# Designing a nanobody against an XRE family regulator

An arginine on a helix, with small alanines nearby, marks this site on the XRE family transcriptional regulator from Bifidobacterium adolescentis. The binder is a 118-residue nanobody. Every structure here is computed, and every effect comes from comparing predicted interfaces rather than from measurement.

Target sequence: MTYGNINDMASARIRAVMAAQNIPVAKVAEVWHQSVDMASRRINGTVELKLSEIDAFASNTGYKPIDFLADRFEIKMPALADVA

Starting nanobody: QVQLQESGGGLVQPGGSLRLSCAASGSISSFNVVGWYRQVPGKERELVATIDDKEYPAFADSARGRFTISRGNAKNTVYLQMNNLKPEDTAVYYCWSLRFTPDSEPTWGQGTQVTVSS

Folding the sequences together gives this model.
């Protein structure tokens, strides 16, 4: 396991949650009030994440913001009642 | 187009171990996330583990502490080491990869059967 910086760790965790909960880039763009291109660049690590972006993502996915920065991380499965 | 091929599945007794491999026809480093899903017949696929291009792993709660995931850079391969296997781990395991671009489309492998039975 190779550690980069804390931003790389947070973005990696966001990507893992997006995969587990089947969240498309467009949905994250809506959450962040950004264009799809802007959100994509933050999700793939081209642009660093702001704390407000981590906070908003966490609020919409069942995490606390600190979970994305903590020593350990677990993937949570999507809520069964979520409507597509 | 990158293709993914799984191997290493099979029949194992409870408490046993298996190592799954996923080989890519192209560079795995071009994907933001590579990982493993599993599917029990009649149920939806569920994520088991992921590893990103900087080798940060993440695990579903059901896999935490029992499974590890790693990348073999020289062979364009991702490995899932499964230890202390339980009957509820019986499923078809799929390798999976994704780039997070506006037009993201996942790439799926064909699947490999893992059966945990005495």
């Amino acid at each position: 396991m190779t550690y980069g910086n804390i931003n790389d760790m947070a973005s990696a965790r966001i990507r893992a949650v997006m995969a587990a909960q089947n969240i498309p880039v467009a949905k994250v763009a809506e959450v962040w009030h950004q264009s799809v291109d802007m959100a994509s660049r933050r999700i793939n690590g081209t642009v660093e994440l702001k704390l407000s972006e981590i906070d908003a993502f966490a609020s919409n996915t069942g995490y606390k913001p600190i979970d994305f920065l903590a020593d350990r991380f677990e993937i949570k499965m999507p809520a069964l009642a979520d409507v597509a | 187009q990158v293709q993914l091929q799984e191997s290493g599945g099979g029949l194992v007794q409870p408490g046993g171990s298996l190592r799954l491999s996923c080989a890519a026809s192209g560079s795995i480093s071009s994907f933001n996330v590579v990982g493993w899903y599993r599917q029990v017949p009649g149920k939806e696929r569920e994520l088991v583990a992921t590893i990103d291009d900087k080798e940060y792993p993440a695990f579903a709660d059901s896999a935490r502490g029992r499974f590890t995931i790693s990348r073999g850079n020289a062979k364009n391969t991702v490995y899932l080491q499964m230890n202390n296997l339980k009957p509820e781990d019986t499923a078809v395991y799929y390798c999976w990869s994704l780039r997070f671009t506006p037009d993201s489309e996942p790439t799926w492998g064909q699947g490999t059967q893992v059966t945990v039975s005495s």

Numbering runs sequentially along each chain, not by an antibody scheme. Target residues are identified as such, and all others belong to the nanobody. Each variant is built from and compared with the baseline, the best design so far.

1. What do Asp52→Trp, Lys54→Glu and Phe59→Trp do to CDR2? Asp52 forms a salt bridge with target Arg15, Lys54 rests on target Asp8, and Phe59 hydrogen-bonds to target Ile75, backbone to backbone. Predicted binding is much weaker, and the model finds no reliable placement. Removing the arginine's partner and putting an acid near an aspartate may both contribute.

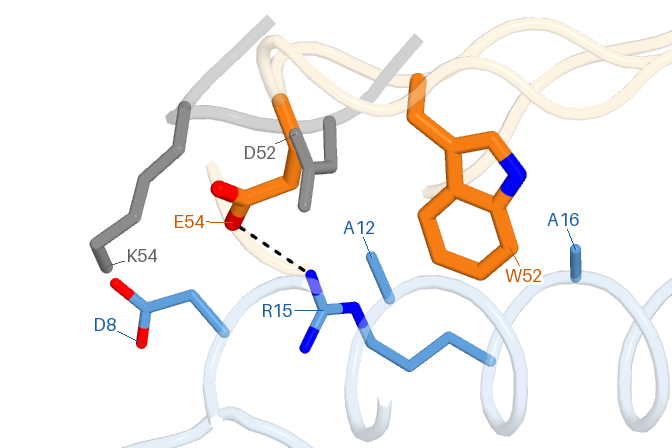
Asp52→Trp and Lys54→Glu by target Asp8 and Arg15, with old side chains gray, new ones orange and target residues blue. Each close-up shows one of several predicted models, with close polar atoms joined by dashes; the text follows the consensus of the predictions, so the two can differ.

2. How does Thr50→Leu fare with Asp52→Glu, Tyr56→Lys and Phe100→Ser? Thr50 grazes target Ala16, Asp52 pairs with target Arg15, and Tyr56 covers target Tyr3, Asp8, Met9 and Ala12. In CDR3, Phe100 lies against target Arg15, Met18, Val25 and Ile43. The variant scores far below the baseline, with no trustworthy pose. Position 52 stays acidic, but losing both aromatic rings plausibly removes much of the packing.

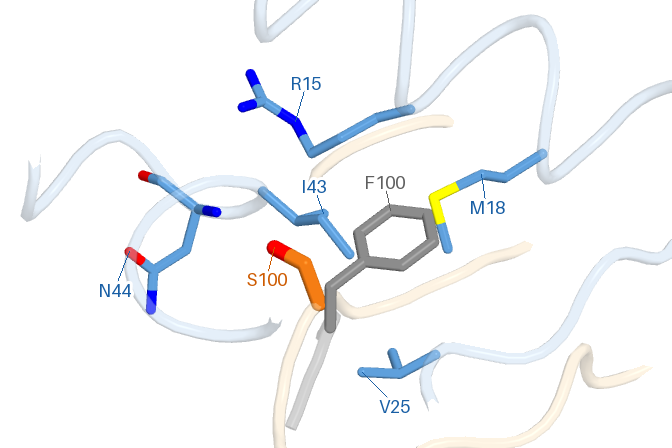
Phe100→Ser by target Arg15, Met18, Val25 and Ile43.

3. What follows from Glu55→Phe, Tyr56→Glu and Thr101→Leu? Glu55 has no steady contact, Tyr56 also hydrogen-bonds to the backbone of target Gly4, and Thr101 brushes target Val25 and Ser40. By the model, this variant is much less likely to bind, and its position is uncertain. Trading a ring for a negative charge near target Asp8 is one possible cause.

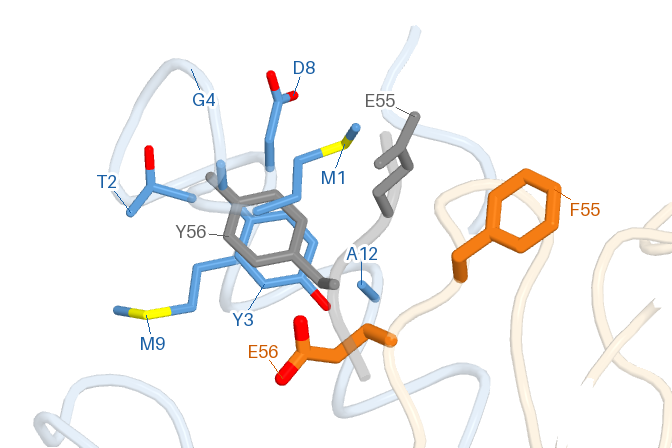
Tyr56→Glu and Glu55→Phe by target Tyr3, Asp8 and Ala12.

4. How does CDR3 respond to Leu98→Tyr, Pro102→Glu and Pro106→Ser? Of the old residues, only Pro102 makes steady contact, with target Val36 and Ser40. Predicted binding is much stronger, and this becomes the baseline. The pose shifts: Tyr98 packs against target Ala19 and Asn22 and hydrogen-bonds to the backbone of target Ile23, while Ser106 just reaches target Asn22. Thr101 and Glu102 form backbone bonds with target Val25 and Ala26, respectively, and Lys54 moves from target Asp8 to target Asn44. Tyrosine's reach and the backbone NH that proline lacks may both help, though neither is tested alone.

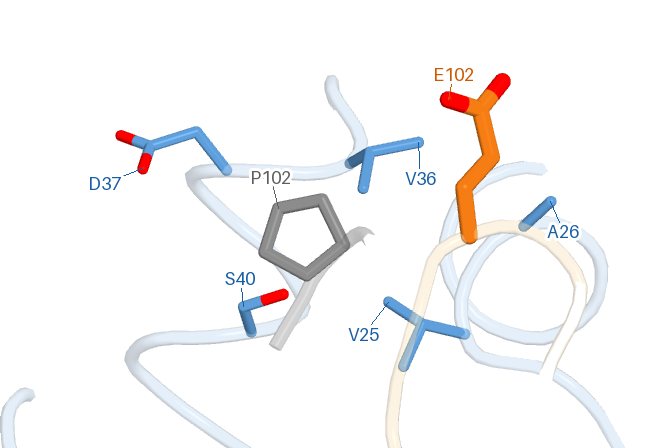
Pro102→Glu by target Val25, Ala26 and Val36.

5. What comes of Phe31→Leu, Asp52→Tyr, Phe100→Lys and Ser104→Leu? Phe31, in CDR1, touches target Asn44, and Ser104 touches target Pro24. Asp52 and Phe100 both meet target Arg15. The set is predicted to weaken binding greatly, leaving no dependable pose. The arginine loses its acid and may face a lysine, a likely electrostatic penalty.

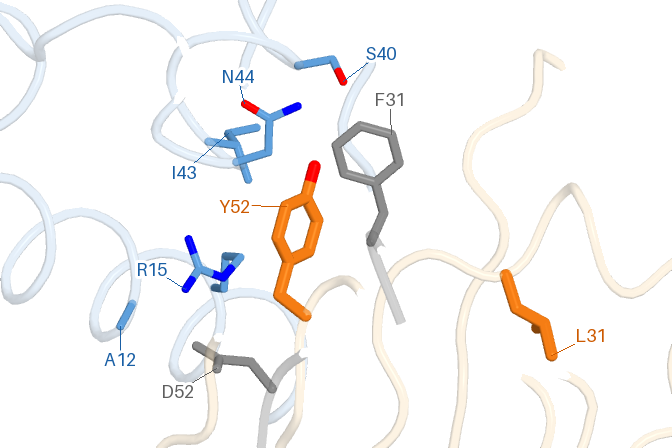
Asp52→Tyr and Phe31→Leu by target Arg15 and Asn44.

6. Where do Asp52→Leu, Lys54→Arg and Glu102→Lys lead? Asp52 and Lys54 both contact target Arg15, while Glu102 bonds to target Ala26 and leans on target Val36. This variant falls far below the baseline in score, and the model cannot place it with confidence. Losing the salt bridge while adding positive charge could explain that.

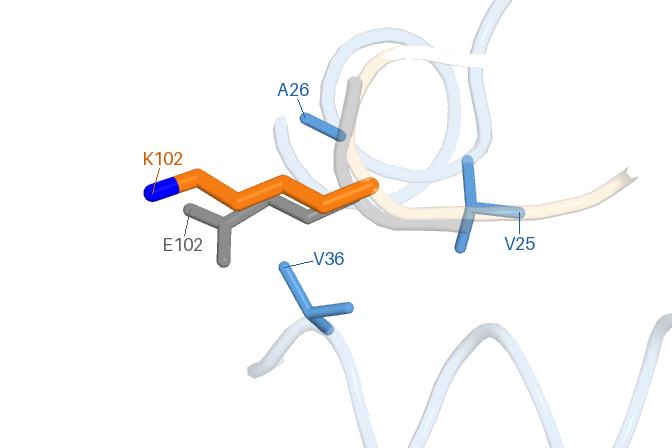
Glu102→Lys by target Val25, Ala26 and Val36.

7. What is the effect of Asp52→Tyr, Lys54→Trp and Thr101→Val? Asp52 pairs with target Arg15, and Lys54 and Thr101 bond to the backbone at target Asn44 and Val25, respectively. Binding is much less likely by the model, which settles on no clear arrangement. Aromatic rings can stack on arginine, but here they seem not to replace the charge pair.

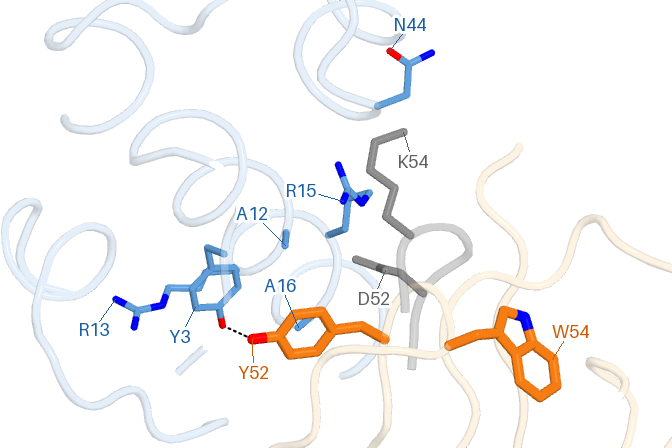
Asp52→Tyr and Lys54→Trp by target Arg15 and Asn44.

8. How do Tyr56→His, Tyr98→Thr and Glu102→Phe compare? Tyr56 now sits on target Asp8 and Ala12, Tyr98 spans target Ala19, Asn22 and Ile23, and Glu102 meets target Ala26 and Val36. Predicted binding is far weaker. His56 keeps the tyrosine's contacts, but Thr98 has no steady partner. The pose shifts, and the backbone bonds to target Val25 and Ala26 disappear. Threonine is probably too short to anchor the loop.

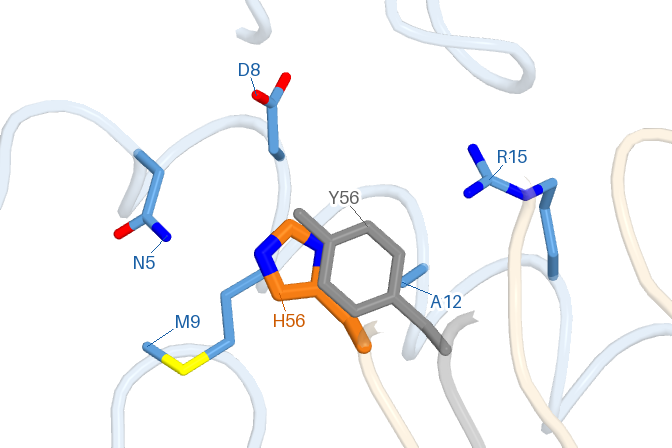
Tyr56→His by target Asp8, Met9 and Ala12.

9. What happens with Thr50→Leu, Phe59→Leu and Asp103→Glu? Thr50 skims target Ala16 and Ile75, Phe59 bonds to the backbone of target Ile75, and Asp103 grazes target Pro24. The variant scores above the baseline and replaces it. Leu50 packs against target Ala16, Phe31 gains target Ile43, and positions 59 and 103 keep their contacts. Closer nonpolar packing may help, but no single mutation can be credited.

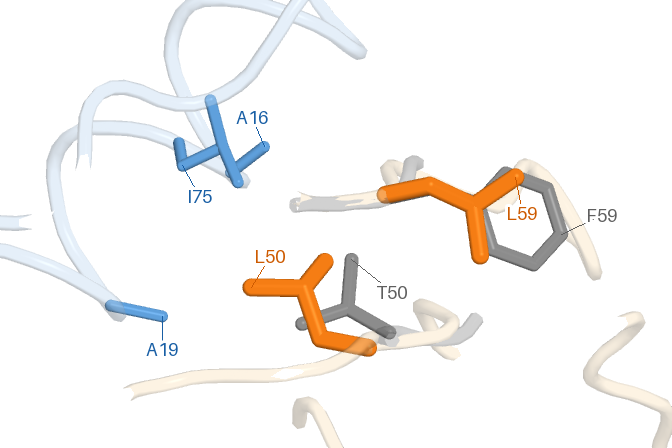
Phe59→Leu and Thr50→Leu by target Ala16, Ala19 and Ile75.

10. What if the reversals Leu50→Thr and Leu59→Phe join Thr101→Ser? Leu50 touches target Ala16, while Leu59 and Thr101 make backbone bonds to target Ile75 and Val25, respectively. Predicted binding is weaker. Both bonds survive, and Thr50 meets target Ile75. However, Phe31 leaves target Ile43 and Asn44, and Glu102 loses its bond to target Ala26, so the cost may arise away from the mutations.

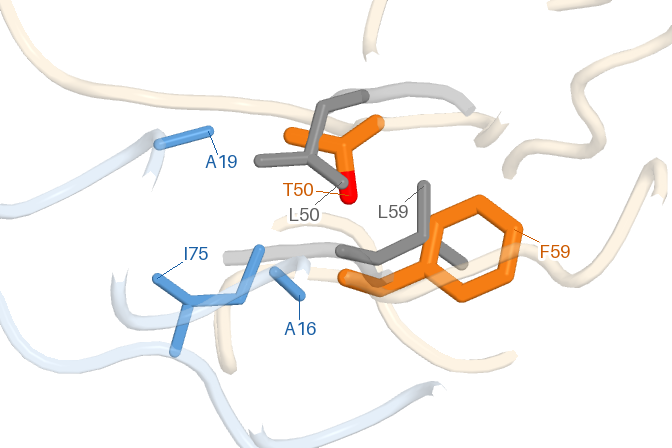
Leu59→Phe and Leu50→Thr by target Ala16, Ala19 and Ile75.

11. What do Tyr56→Asn, Thr101→Tyr and Ser104→Leu bring? Tyr56 lies on target Tyr3 and Ala12, Thr101 bonds to target Val25, and Ser104 bonds to target Asn22. The result scores far below the baseline. Asn56 retains only target Ala12, and Leu104 touches target Asn22 without bonding. Tyr101 reaches target Ser40, but the bond to target Val25 passes to Phe100, and Glu102 loses its contacts. The bulky tyrosine may push the loop out of register.

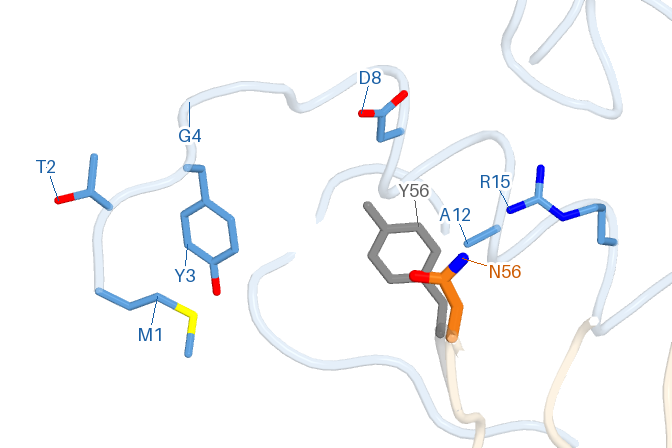
Tyr56→Asn by target Tyr3, Asp8 and Ala12.

12. What results from Leu50→Val, Tyr56→Arg, Tyr98→Asn and Phe100→Thr? Leu50 and Tyr56 cover target Ala16 and Ala12, respectively, while Tyr98 and Phe100 both contact target Met18. These mutations are predicted to weaken binding sharply, and no convincing pose emerges. Replacing three aromatic residues at once probably strips away too much contact surface.

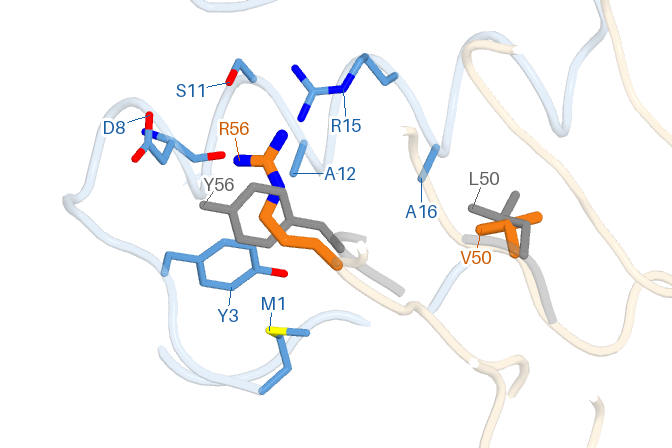
Tyr56→Arg and Leu50→Val by target Tyr3, Ala12 and Ala16, overlaid on the baseline's pose.

13. How does Val34→Met fare with Leu50→Thr, Thr101→Ser and Ser104→Gly? Val34 has no steady contact, Leu50 touches target Ala16, Thr101 bonds to target Val25, and Ser104 meets target Asn22 and Pro24. By the model, the variant is more likely to bind, so it becomes the baseline. Met34 stays off the target, Thr50 and Gly104 touch it only lightly, and Ser101 keeps the backbone bond. Ser106 takes over the bond to target Asn22, and Val33 and Asp52 pack against target Arg15, although Arg64 loses a salt bridge with target Glu74. Glycine may let the loop settle. Variant 10 shares the mutations at 50 and 101, so their value appears to depend on context.

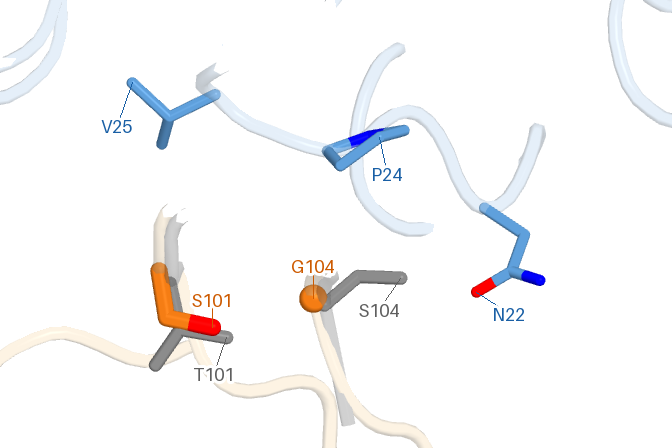
Thr101→Ser and Ser104→Gly by target Asn22, Pro24 and Val25.

14. What do Phe31→Ala, Tyr56→Asp and Tyr98→Arg change? Phe31 rests on target Ile43 and Asn44, Tyr56 on target Tyr3 and Ala12, and Tyr98 on target Ala19 and Asn22. Predicted binding is much weaker. In a shifted pose, Ala31 loses contact and Asp56 sits near the like charge of target Asp8. Arg98 bonds to the backbone of target Met18 and Ile23 but lacks the ring's packing. Repulsion and lost surface probably combine.

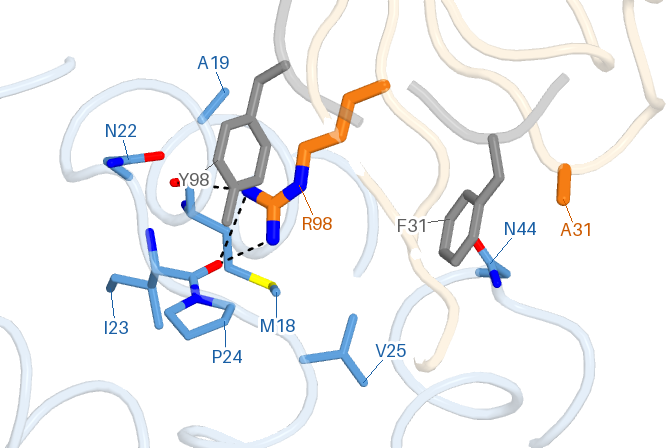
Tyr98→Arg and Phe31→Ala by target Met18, Ile23 and Asn44.

15. Where do Val33→Ile, Tyr56→Leu and Tyr98→Gln leave the design? Val33 touches target Arg15 and Ala19, Tyr56 reaches target Tyr3, and Tyr98 bonds to target Ile23. The variant scores far below the baseline. The pose moves, Ile33 loses target Ala19, Leu56 trades target Tyr3 for Asp8, and Gln98 only skims target Ala19. Neither leucine nor glutamine seems to reproduce a tyrosine's broad face.

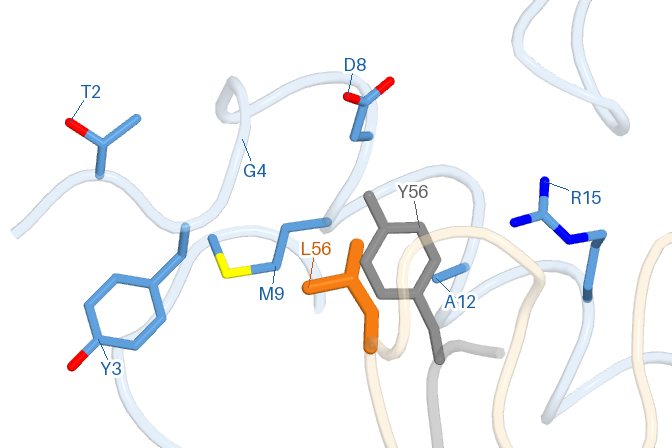
Tyr56→Leu by target Tyr3, Asp8 and Ala12.

16. What follows from Asp52→Ile, Tyr56→Phe and Ala58→Met? Asp52 pairs with target Arg15, Tyr56 covers target Tyr3 and Ala12, and Ala58 touches target Ile75. The model makes binding much less likely. Phe56 keeps the tyrosine's contacts, and Met58 reaches target Ala16 and Phe73. Ile52 packs against target Arg15 and Ala16 but cannot form the salt bridge, which is the likeliest cost.

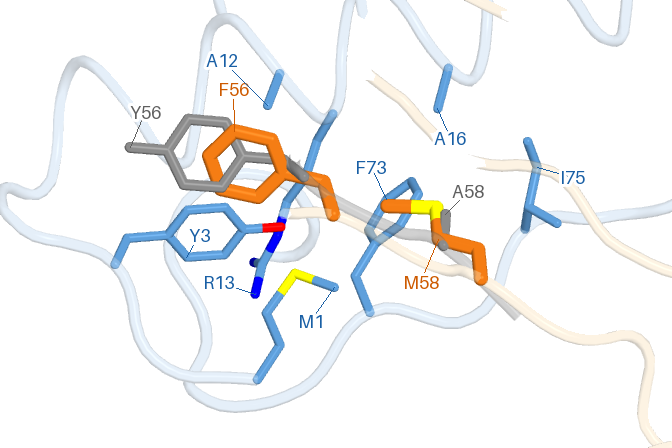
Tyr56→Phe and Ala58→Met by target Tyr3, Ala12, Phe73 and Ile75.

17. How do Thr50→Met, Tyr56→Trp and Glu102→Tyr perform? Thr50 brushes target Ala16, Tyr56 lies on target Tyr3 and Ala12, and Glu102 meets target Ala26 and Val36. Predicted binding is about the same, so the baseline stays. Met50 covers target Ala16, Ala19 and Ala20, Trp56 covers target Asp8, Met9 and Ala12, and Tyr102 keeps the backbone bond. These contacts may be offset by looser packing around target Arg15 and the loss of Leu59's bond to target Ile75.

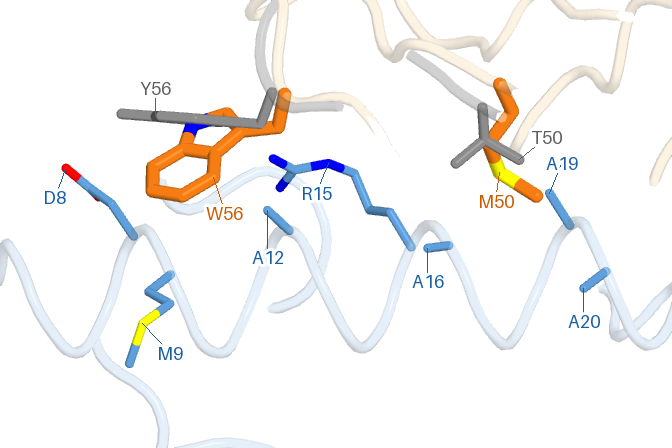
Tyr56→Trp and Thr50→Met by target Ala12, Ala16, Ala19 and Ala20.

18. What comes of Phe31→Trp, Thr50→Val, Asp52→Gly and Tyr98→Ser? Phe31 touches target Ile43 and Asn44, Thr50 grazes target Ala16, Asp52 pairs with target Arg15, and Tyr98 bonds to target Ile23. The combination is predicted to weaken binding greatly. Trp31 keeps only target Asn44, Val50 makes light contact, Gly52 has no steady partner, and Ser98 retains only target Ala19. Losing both the salt bridge and the tyrosine's hold probably accounts for much of this.

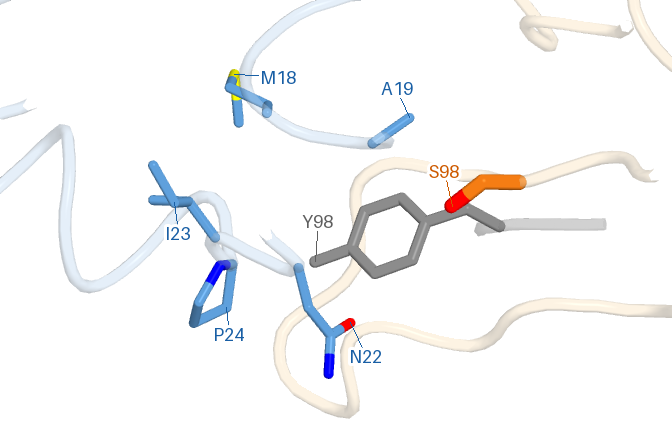
Tyr98→Ser by target Ala19, Asn22 and Ile23.

The best design is variant 13, which scores far above the start and has a confidently modelled interface. It carries Val34→Met, Phe59→Leu, Leu98→Tyr, Thr101→Ser, Pro102→Glu, Asp103→Glu, Ser104→Gly and Pro106→Ser.

Final nanobody: QVQLQESGGGLVQPGGSLRLSCAASGSISSFNVMGWYRQVPGKERELVATIDDKEYPALADSARGRFTISRGNAKNTVYLQMNNLKPEDTAVYYCWSYRFSEEGESTWGQGTQVTVSS

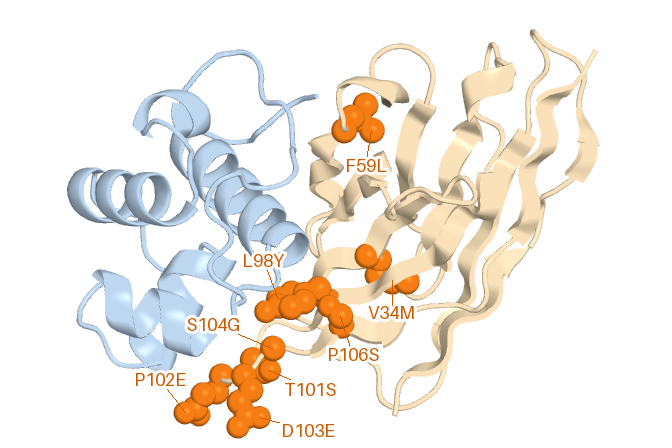
The final complex, with the target pale blue, the nanobody pale orange and side chains that differ from the start as orange spheres.

What does this target want from a binder? The predictions favor Asp52 paired with target Arg15, Phe100 against target Arg15 and Met18, and Tyr98 lying over target Ala19 and Asn22 while bonding to target Ile23. Every variant replacing one of these three scores far lower, though always with other mutations present.

They also favor a large aromatic residue at 56 over target Ala12, with Phe31 and Val33 adding nonpolar contact. CDR3 does best when its backbone pairs with target Val25 and Ala26, which suggests serine or threonine at 101 and no proline at 102. Position 50 accepts several uncharged side chains. The predictions argue against removing the salt bridge, placing an acid at 56 near target Asp8, or trading the central aromatic rings for small or charged residues.